Designing an antibody against a MarR family regulator

A polar protein surface is already well served by water, so an antibody that covers it must replace the hydrogen bonds it displaces. This is the problem posed by the target, a MarR family winged helix-turn-helix transcriptional regulator from Paenibacillus, whose site spreads charged and polar groups over helices, strands and loops.

Target sequence: MAIDQEILEVSNMFRLLMKKASQDWNRGACKMNLTFPQFQILYSLNSRGSLKVSELADTLNLTSAAITGLTDKLCSQNYAERERATDDRRVVYVSITEEGVNAIDAVKETYRAMIERLFDQLSKEDIQHLRRIFAQMLVNIDN

Starting antibody Fv: VH: QVQLQQSGAELVKPGASVKLSCKASGYDFTRHGMNWVRQRPEQGLEWIGWIFPKNGKTQYNEKFKGKATLTTDTSSSTAYMQLSRLTSEDSAVYFCARQRARYVLDYWGQGTLVTVSA VL: DIVMTQSPATLSVTPGDRVSLSCRASQSISNVLHWYQQKSHESPRLLIKYASILVSGIPSRFSGSGSGSDFTLSINSVEPEDVGVYYCQNGKGGPSTFGAGTKLELK

A model of the two together, with the target as the first chain:
């Protein structure tokens, strides 16, 4: 099946947008030494409480190995703790520390500023269209 | 093994101040918050506040602001709580407890009895 | 402040009974609920963290369940050494608060 040239162009724009957003995060949050995936982990732990590594993997759509690597760094920074379950040593829980809560509070402004810049010059109608379009794309990828 | 050794019982007069100590051993004192909890006679547990030794950051229960002051001495691995302007309502046992993530208090000191009497 | 309500205030049991102690938070605290046991003239002891995670060294007859605002501590076969007061604690945050306790006593 031939792929439409416009679809290819939008697909490439989407990839570039994600790459540039990641780079922008890294520049703005470097003083807390948090990557965006690490921020997402801490945010989930803050709102949902203690979570299994497998639950974090599902939430972020990453492998358990990737979550383990990300949480290794968070633990070394004292932003999170890991602990094996006493009744099943194969199960590992992750919990946010008070320093971790402070760290995500400190970078929330960076995130807010990034989002505001990303959507600058977009009308309310544009945003409503993006929400509709992204919702449909998410349904499509789950099928 | 983790141990929290608290200072001995105090008998004090109303209006006075007292400084309680909690000496930690068996772990890296700077990596865990130290919590303080009050238990008045035949009553439940009341959270007072915590201090994080590495940076001195504190959080207090609003009820105890102005009453309790938390400090640490990292060189001696000791946490302190000063209680000021004591009244008979401050007569209680005061516990220190080591904090893990999310206020998990996994090790407790033996408690210090403070008695305020005229 | 998040209010933690424990019930019943006192529970009289016979050794071997299965018992359940209730704790309700005034708003959702996810699974960030911890249980402590305090025997007479002793310091509190952590039993369960995050609603359901049994602490190392605690007998397997203890278990916890619940999330959100309703939580339960269960003892599947009470032993005489379980006499004491059981406290739940909000660990979600500021300030951390304790329930008033449930006293477990033998008939």
């Amino acid at each position: 099946m031939a792929i439409d040239q416009e679809i290819l162009e939008v697909s490439n724009m989407f990839r570039l947008l994600m790459k540039k957003a990641s780079q922008d995060w890294n520049r703005g949050a470097c003083k807390m030494n948090l990557t965006f995936p690490q921020f997402q982990i801490l945010y989930s732990l803050n709102s949902r409480g203690s979570l299994k590594v497998s639950e974090l993997a599902d939430t972020l759509n990453l492998t358990s190995a990737a979550i383990t690597g990300l949480t290794d760094k968070l633990c070394s920074q004292n932003y999170a703790e890991r602990e094996r379950a006493t009744d099943d040593r194969r199960v590992v829980y992750v919990s946010i520390t008070e320093e971790g809560v402070n760290a995500i509070d400190a970078v929330k402004e960076t995130y807010r500023a990034m989002i505001e810049r990303l959507f600058d010059q977009l009308s309310k109608e544009d945003i409503q269209h993006l929400r509709r379009i992204f919702a449909q794309m998410l349904v499509n990828i789950d099928n | 093994q983790v141990q929290l050794q608290q200072s001995g019982a105090e008998l004090v007069k109303p209006g006075a101040s007292v400084k309680l100590s909690c000496k930690a051993s068996g772990y890296d004192f700077t990596r865990h918050g130290m919590n303080w909890v009050r238990q008045r006679p035949e009553q439940g547990l009341e959270w007072i506040g915590w201090i994080f030794p590495k940076n001195g950051k504190t959080q207090y229960n609003e009820k105890f602001k102005g009453k309790a002051t938390l400090t640490t001495d990292t060189s001696s691995s000791t946490a302190y709580m000063q209680l000021s302007r004591l009244t008979s309502e401050d007569s209680a046992v005061y516990f220190c407890a080591r904090q893990r993530a999310r206020y998990v208090l996994d090790y407790w000191g033996q408690g210090t009895l403070v008695t305020v009497s005229a | 402040d998040i209010v933690m309500t424990q019930s019943p205030a006192t529970l009289s049991v016979t050794p071997g009974d299965r018992v359940s102690l209730s704790c309700r938070a005034s708003q959702s605290i996810s699974n960030v609920l911890h249980w402590y046991q305090q025997k007479s003239h002793e310091s509190p002891r952590l039993l369960i963290k995050y609603a359901s995670i049994l602490v190392s060294g605690i007998p397997s007859r203890f278990s916890g369940s619940g999330s959100g605002s309703d939580f339960t501590l269960s003892i599947n076969s009470v032993e005489p050494e379980d006499v004491g007061v059981y406290y739940c604690q909000n660990g979600k945050g500021g300030p951390s608060t304790f329930g008033a306790g449930t006293k477990l006593e033998l008939k």

Residues are numbered sequentially along each chain, not by an antibody convention. All structures and binding outcomes here are computed predictions, with no measurements behind them.

In the starting model, heavy-chain R100 and light-chain K49 form salt bridges with target E81 and E83, respectively, while the light-chain loops reach the target's S47 to S50 stretch, T86, Y93 and S95. This design is the first baseline, and each variant is built on the best design so far and compared with it.

As a result of light-chain Y50->D + L54->F, much predicted affinity is lost. Y50 lies against target S50 and S95, hydrogen-bonding to the latter, and the L54 backbone bonds to target T86. The variant cannot be placed reliably. Losing the tyrosine ring is a plausible cause, but the two mutations cannot be separated.

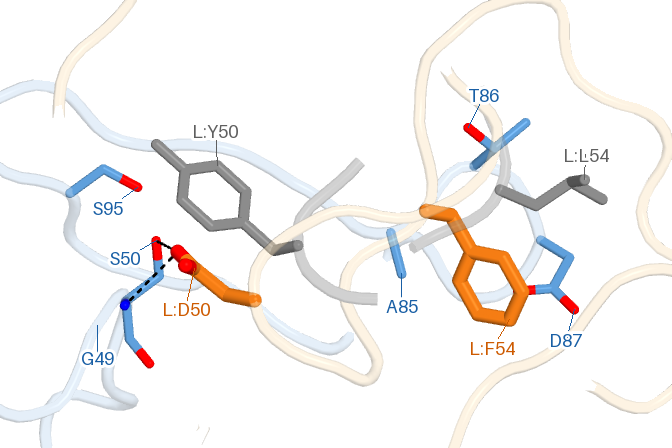
Light-chain Y50->D + L54->F near target S50, T86 and S95, with old side chains gray, new ones orange and target residues blue. The close-ups each come from a single predicted structure, whose polar contacts are dashed; the text goes by what most predictions agree on, which may be fewer bonds.

Carrying heavy-chain R102->A, the binder is greatly impaired in modelled binding. The arginine only grazes target L45, N46 and I96, so its contacts do not explain why the variant finds no dependable position. It may help shape CDR-H3.

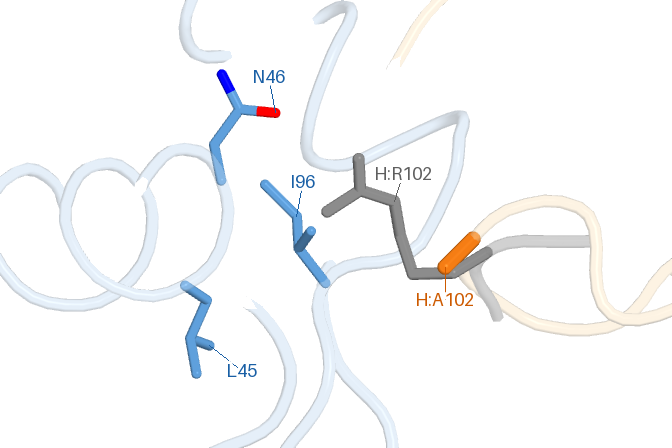
Heavy-chain R102->A beside target L45, N46 and I96.

The light-chain N31->H variant is predicted to be a worse binder than the baseline. The asparagine hydrogen-bonds to the backbone of target S50, and with histidine the binding mode becomes uncertain. A bulkier ring may be unable to reproduce the amide's geometry.

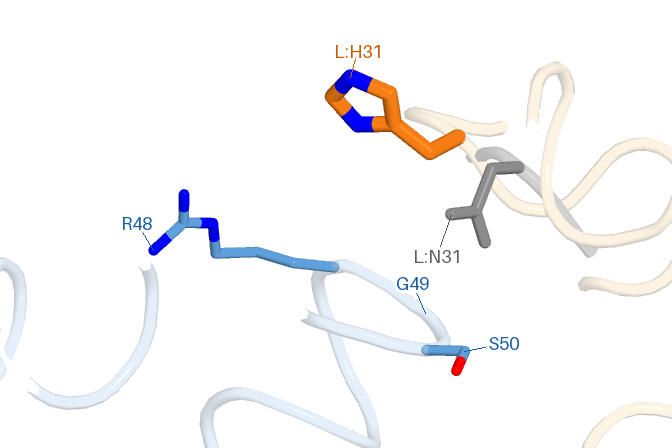
Light-chain N31->H beside target R48, G49 and S50.

Once heavy-chain H32->Y + light-chain V32->F is made, the binder is expected to grip about as tightly as the baseline. The tyrosine brushes target E81, whereas histidine has no lasting contact. The phenylalanine rests on target S47 and R48, whereas valine only skims target G49. Heavy-chain R31 and F52 gain contacts with target N78 and E98, but light-chain S30 loses its bond to the target S47 backbone. These changes seem to cancel, and neither mutation is kept.

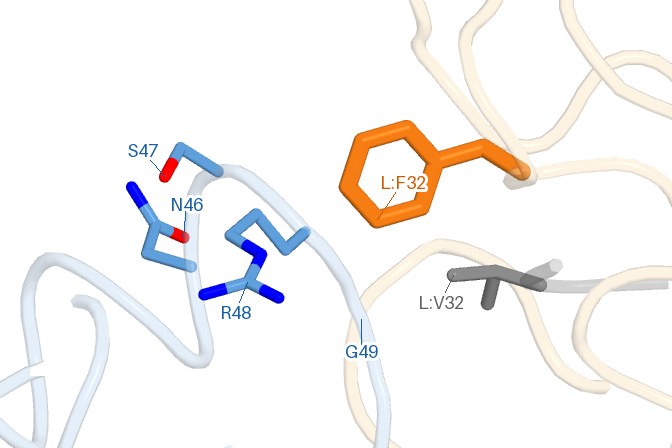
Light-chain V32->F beside target S47, R48 and G49.

The model suggests that heavy-chain R100->S + light-chain Y50->R severely hinders recognition, and it yields no trustworthy complex. Serine cannot keep the salt bridge to target E81, and arginine replaces the ring that covers target S50 and S95. Either change could be responsible.

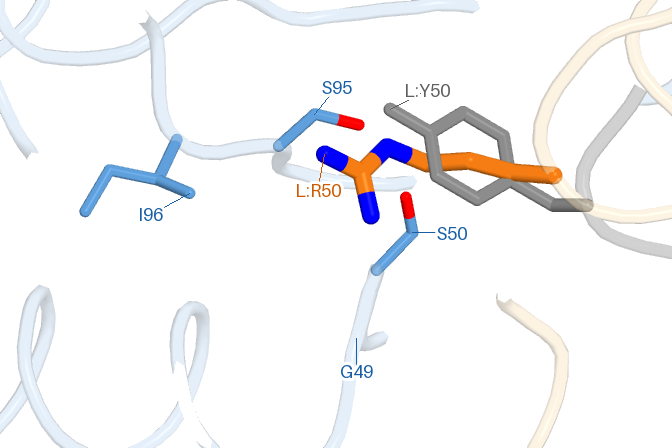
Light-chain Y50->R beside target S50 and S95.

Variant heavy-chain R102->Y is computed to be strongly affinity-lowering, with no settled placement. Since a large ring fares as poorly as alanine, arginine's charge or flexibility may matter more than its faint contacts with target L45, N46 and I96 imply.

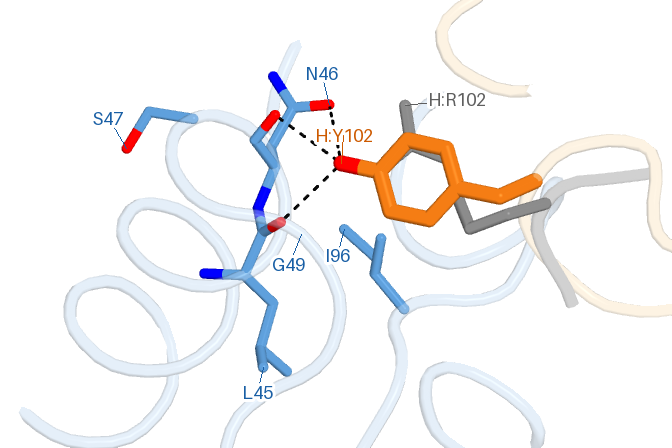
Heavy-chain R102->Y beside target L45, N46 and I96.

As a result of heavy-chain K57->H, predicted affinity is gained. Lysine scarcely reaches target N102, whereas histidine hydrogen-bonds to target E99. Heavy-chain N55 also bonds to that glutamate, heavy-chain F52 settles against target N78, and the heavy-chain R102 backbone bonds to target E98. Donors facing this acidic helix appear to seat the heavy chain better, and the variant becomes the baseline.

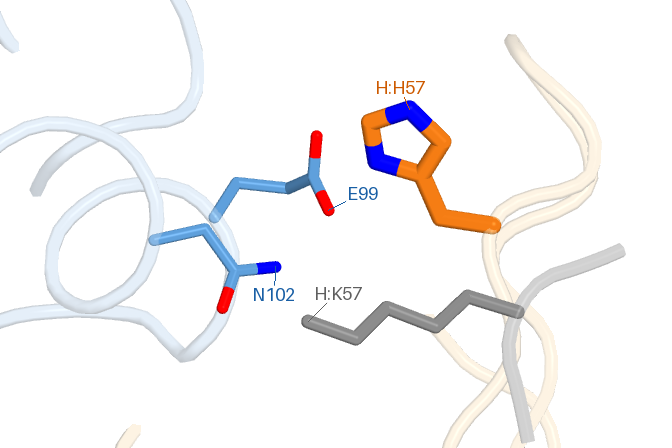
Heavy-chain K57->H beside target E99 and N102.

Carrying light-chain N31->F + I53->L, the binder is predicted to be far weaker than this baseline, and its position is unresolved. Phenylalanine cannot make the asparagine's hydrogen bond to the target S50 backbone. Leucine may also fit target Y93 differently than isoleucine does.

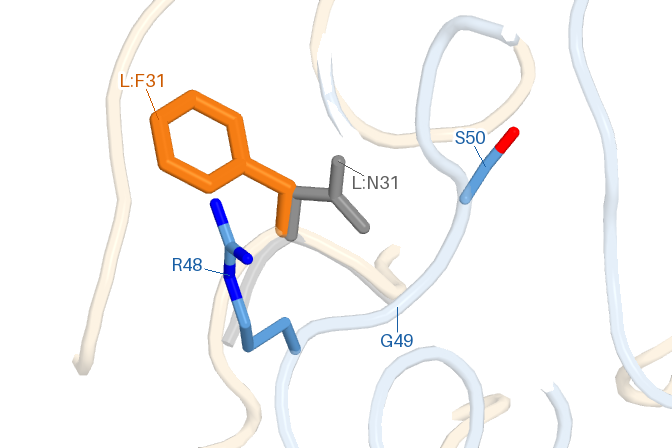
Light-chain N31->F near target R48, G49 and S50, with the variant laid onto the earlier design's pose.

The light-chain S30->E + N31->H variant is modelled as a much worse binder, with no convincing placement. The original residues hydrogen-bond to the target backbone at S47 and S50, and the serine also leans on target R48. Glutamate might seem a natural partner for that arginine, but any benefit is hidden in this pairing.

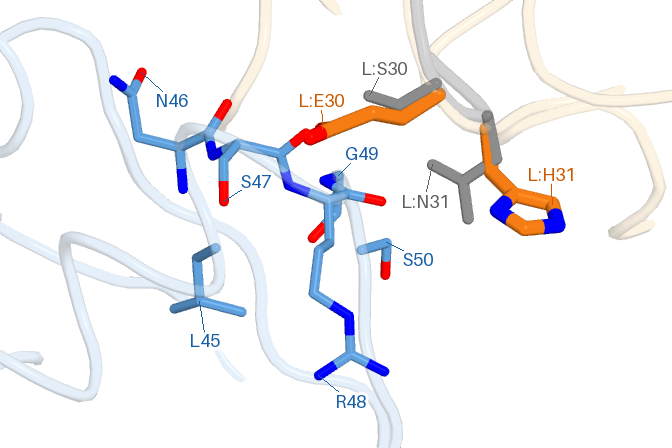
Light-chain S30->E + N31->H near target S47, R48 and S50, overlaid on the earlier design's pose.

Once light-chain N31->D + K92->Y is made, the binder is expected to grip far more loosely, and no clear complex emerges. Both original residues bond to the target backbone, N31 at target S50 and K92 at target S47. Aspartate matches asparagine in size but lacks its donor group, which may matter, although the lysine's loss could contribute.

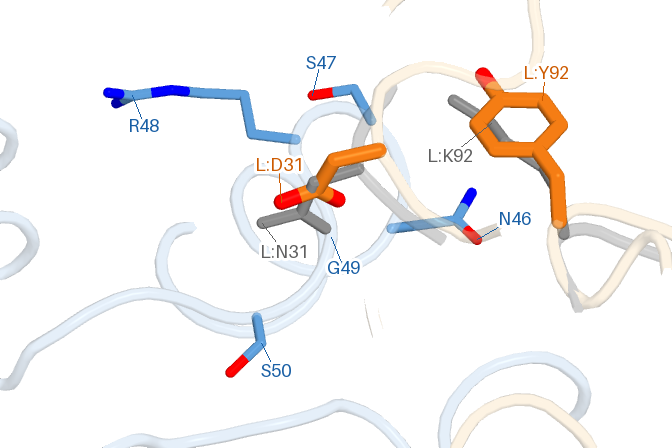
Light-chain N31->D + K92->Y beside target S47, R48 and S50.

The model suggests that light-chain L54->E leaves recognition about the same. In the current baseline, leucine only brushes target T86. Glutamate brings a negative charge near target D87, while heavy-chain R100 gains a salt bridge to target E83. Repulsion and attraction may balance, and the mutation is not kept.

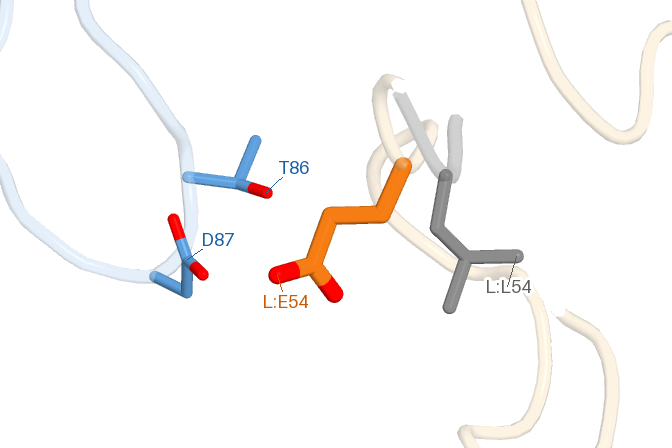
Light-chain L54->E beside target T86 and D87.

Variant heavy-chain H57->R + light-chain S30->P is predicted to be affinity-enhancing. Arginine turns the hydrogen bond with target E99 into a salt bridge, bonds to the target E98 backbone and lies along target N102. Proline stays against target R48 but gives up serine's bond to target S47. The bonds from light-chain K92 to target S47 and from heavy-chain R102 to target E98 also disappear. Lysine makes no such bridge from position 57, so arginine's reach and shape probably count alongside charge, though neither mutation is tested alone. Both enter the baseline.

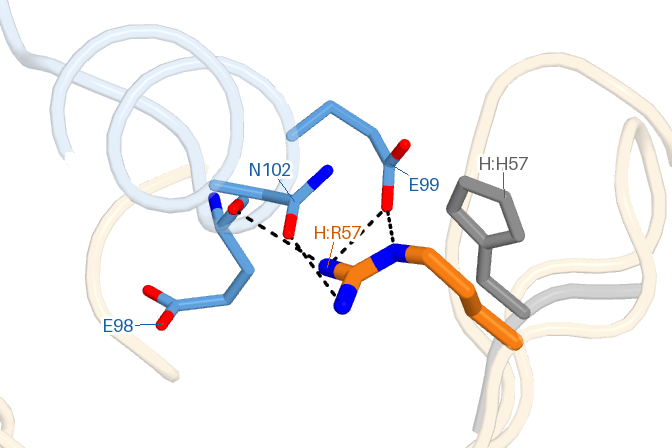
Heavy-chain H57->R beside target E98, E99 and N102.

As a result of heavy-chain R100->F + light-chain P30->N, computed affinity falls sharply, and the complex is no longer well defined. Phenylalanine cannot pair with the charge of target E81, and proline's contact with target R48 is also at stake. The salt bridge again looks important, but a second mutation again prevents a firm attribution.

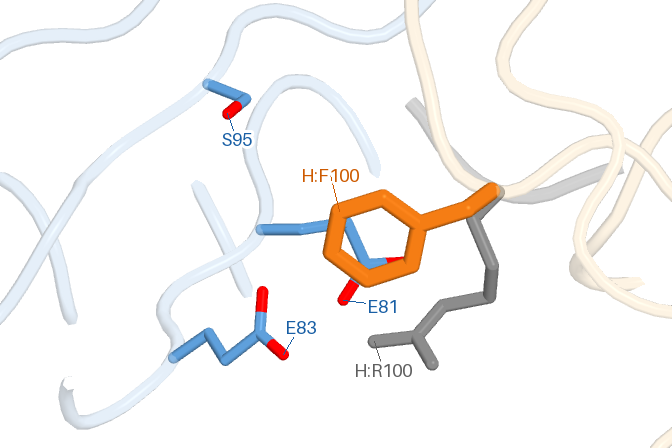
Heavy-chain R100->F beside target E81, E83 and S95.

Carrying heavy-chain F52->Y + N55->D, the binder is impaired in predicted binding. Tyrosine remains against target E99 and trades packing for a hydrogen bond at target N78. Aspartate loses asparagine's bond to target E99, plausibly because carboxylates repel. Heavy-chain R57 also lets go of the target's E98 backbone and N102, and heavy-chain Y103 leaves target E98.

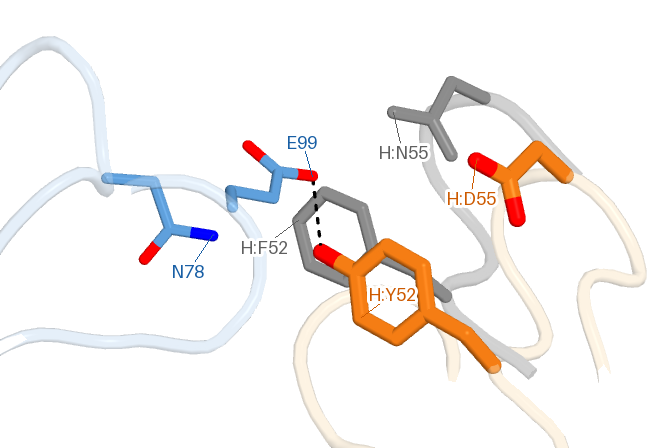
Heavy-chain F52->Y + N55->D beside target N78 and E99.

The light-chain N31->H variant, now built on the current baseline, is predicted to be a far worse binder. Here asparagine nestles against target G49 as well as bonding to the target S50 backbone. Histidine again leaves the placement uncertain, consistent with a close fit that suits a small amide.

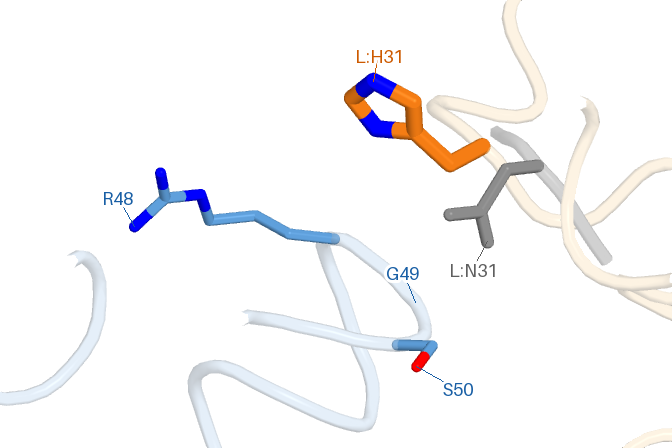
Light-chain N31->H near target R48, G49 and S50.

Once light-chain I53->R + L54->H is made, the binder is expected to grip much more tightly than the baseline. Arginine preserves isoleucine's contact with target Y93 and adds hydrogen bonds to the backbone and side chain of target S50. Histidine bonds to target T86 through both its backbone and its ring, where leucine makes only glancing contact. Heavy-chain Q99 and the heavy-chain R102 backbone gain bonds to target E98, although light-chain Y50 loses its packing with target S95. Polar side chains seem to suit these target hydroxyls, and the pair is carried forward with shared credit.

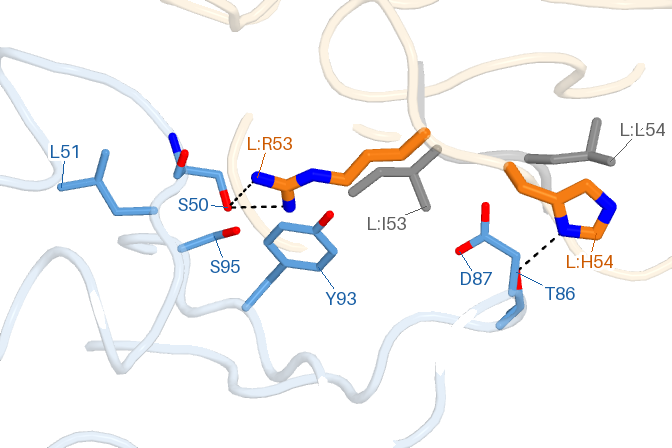
Light-chain I53->R + L54->H beside target S50, T86 and Y93.

The model suggests that heavy-chain A101->H greatly hinders recognition. Alanine tucks against target E81, S95 and T97 while its backbone bonds to that glutamate. Histidine loses the bond and the target T97 contact. Heavy-chain R31 also releases target C75 and N78, and heavy-chain F52 leaves the latter. The larger side chain probably props the surfaces apart.

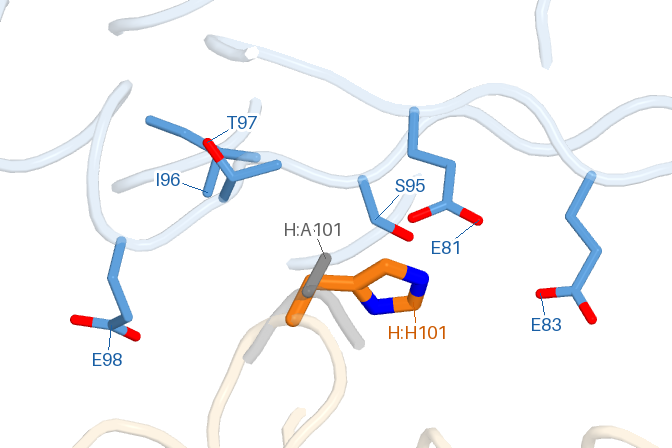
Heavy-chain A101->H beside target E81, S95 and T97.

The best design overall carries heavy-chain K57->R and light-chain S30->P + I53->R + L54->H. It is predicted to bind far better than the start, with a confidently modelled interface.

Final sequence: VH: QVQLQQSGAELVKPGASVKLSCKASGYDFTRHGMNWVRQRPEQGLEWIGWIFPKNGRTQYNEKFKGKATLTTDTSSSTAYMQLSRLTSEDSAVYFCARQRARYVLDYWGQGTLVTVSA VL: DIVMTQSPATLSVTPGDRVSLSCRASQSIPNVLHWYQQKSHESPRLLIKYASRHVSGIPSRFSGSGSGSDFTLSINSVEPEDVGVYYCQNGKGGPSTFGAGTKLELK

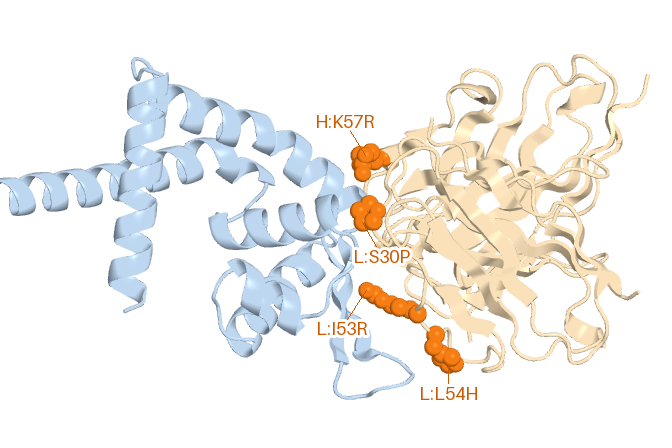
The final complex, with the target pale blue, the binder pale orange and side chains that differ from the start as orange spheres.

Against this target, the predictions favor positive charges and hydrogen-bond donors facing the glutamates: heavy-chain R57 and N55 at target E99, heavy-chain R100 at target E81, and light-chain K49 at target E83. Heavy-chain W50, F52 and Y103 supply aromatic packing around target E98 and E99. In CDR-H3, the models prefer a small residue at 101 and arginine at 102.

On the light chain, they favor asparagine at 31 against the target backbone and, on the evidence of paired mutations, tyrosine at 50, arginine at 53 and histidine at 54. They argue against bulk at heavy-chain 101, against replacing light-chain N31 or the CDR-H3 arginines, and, more tentatively, against an acidic side chain facing target E99.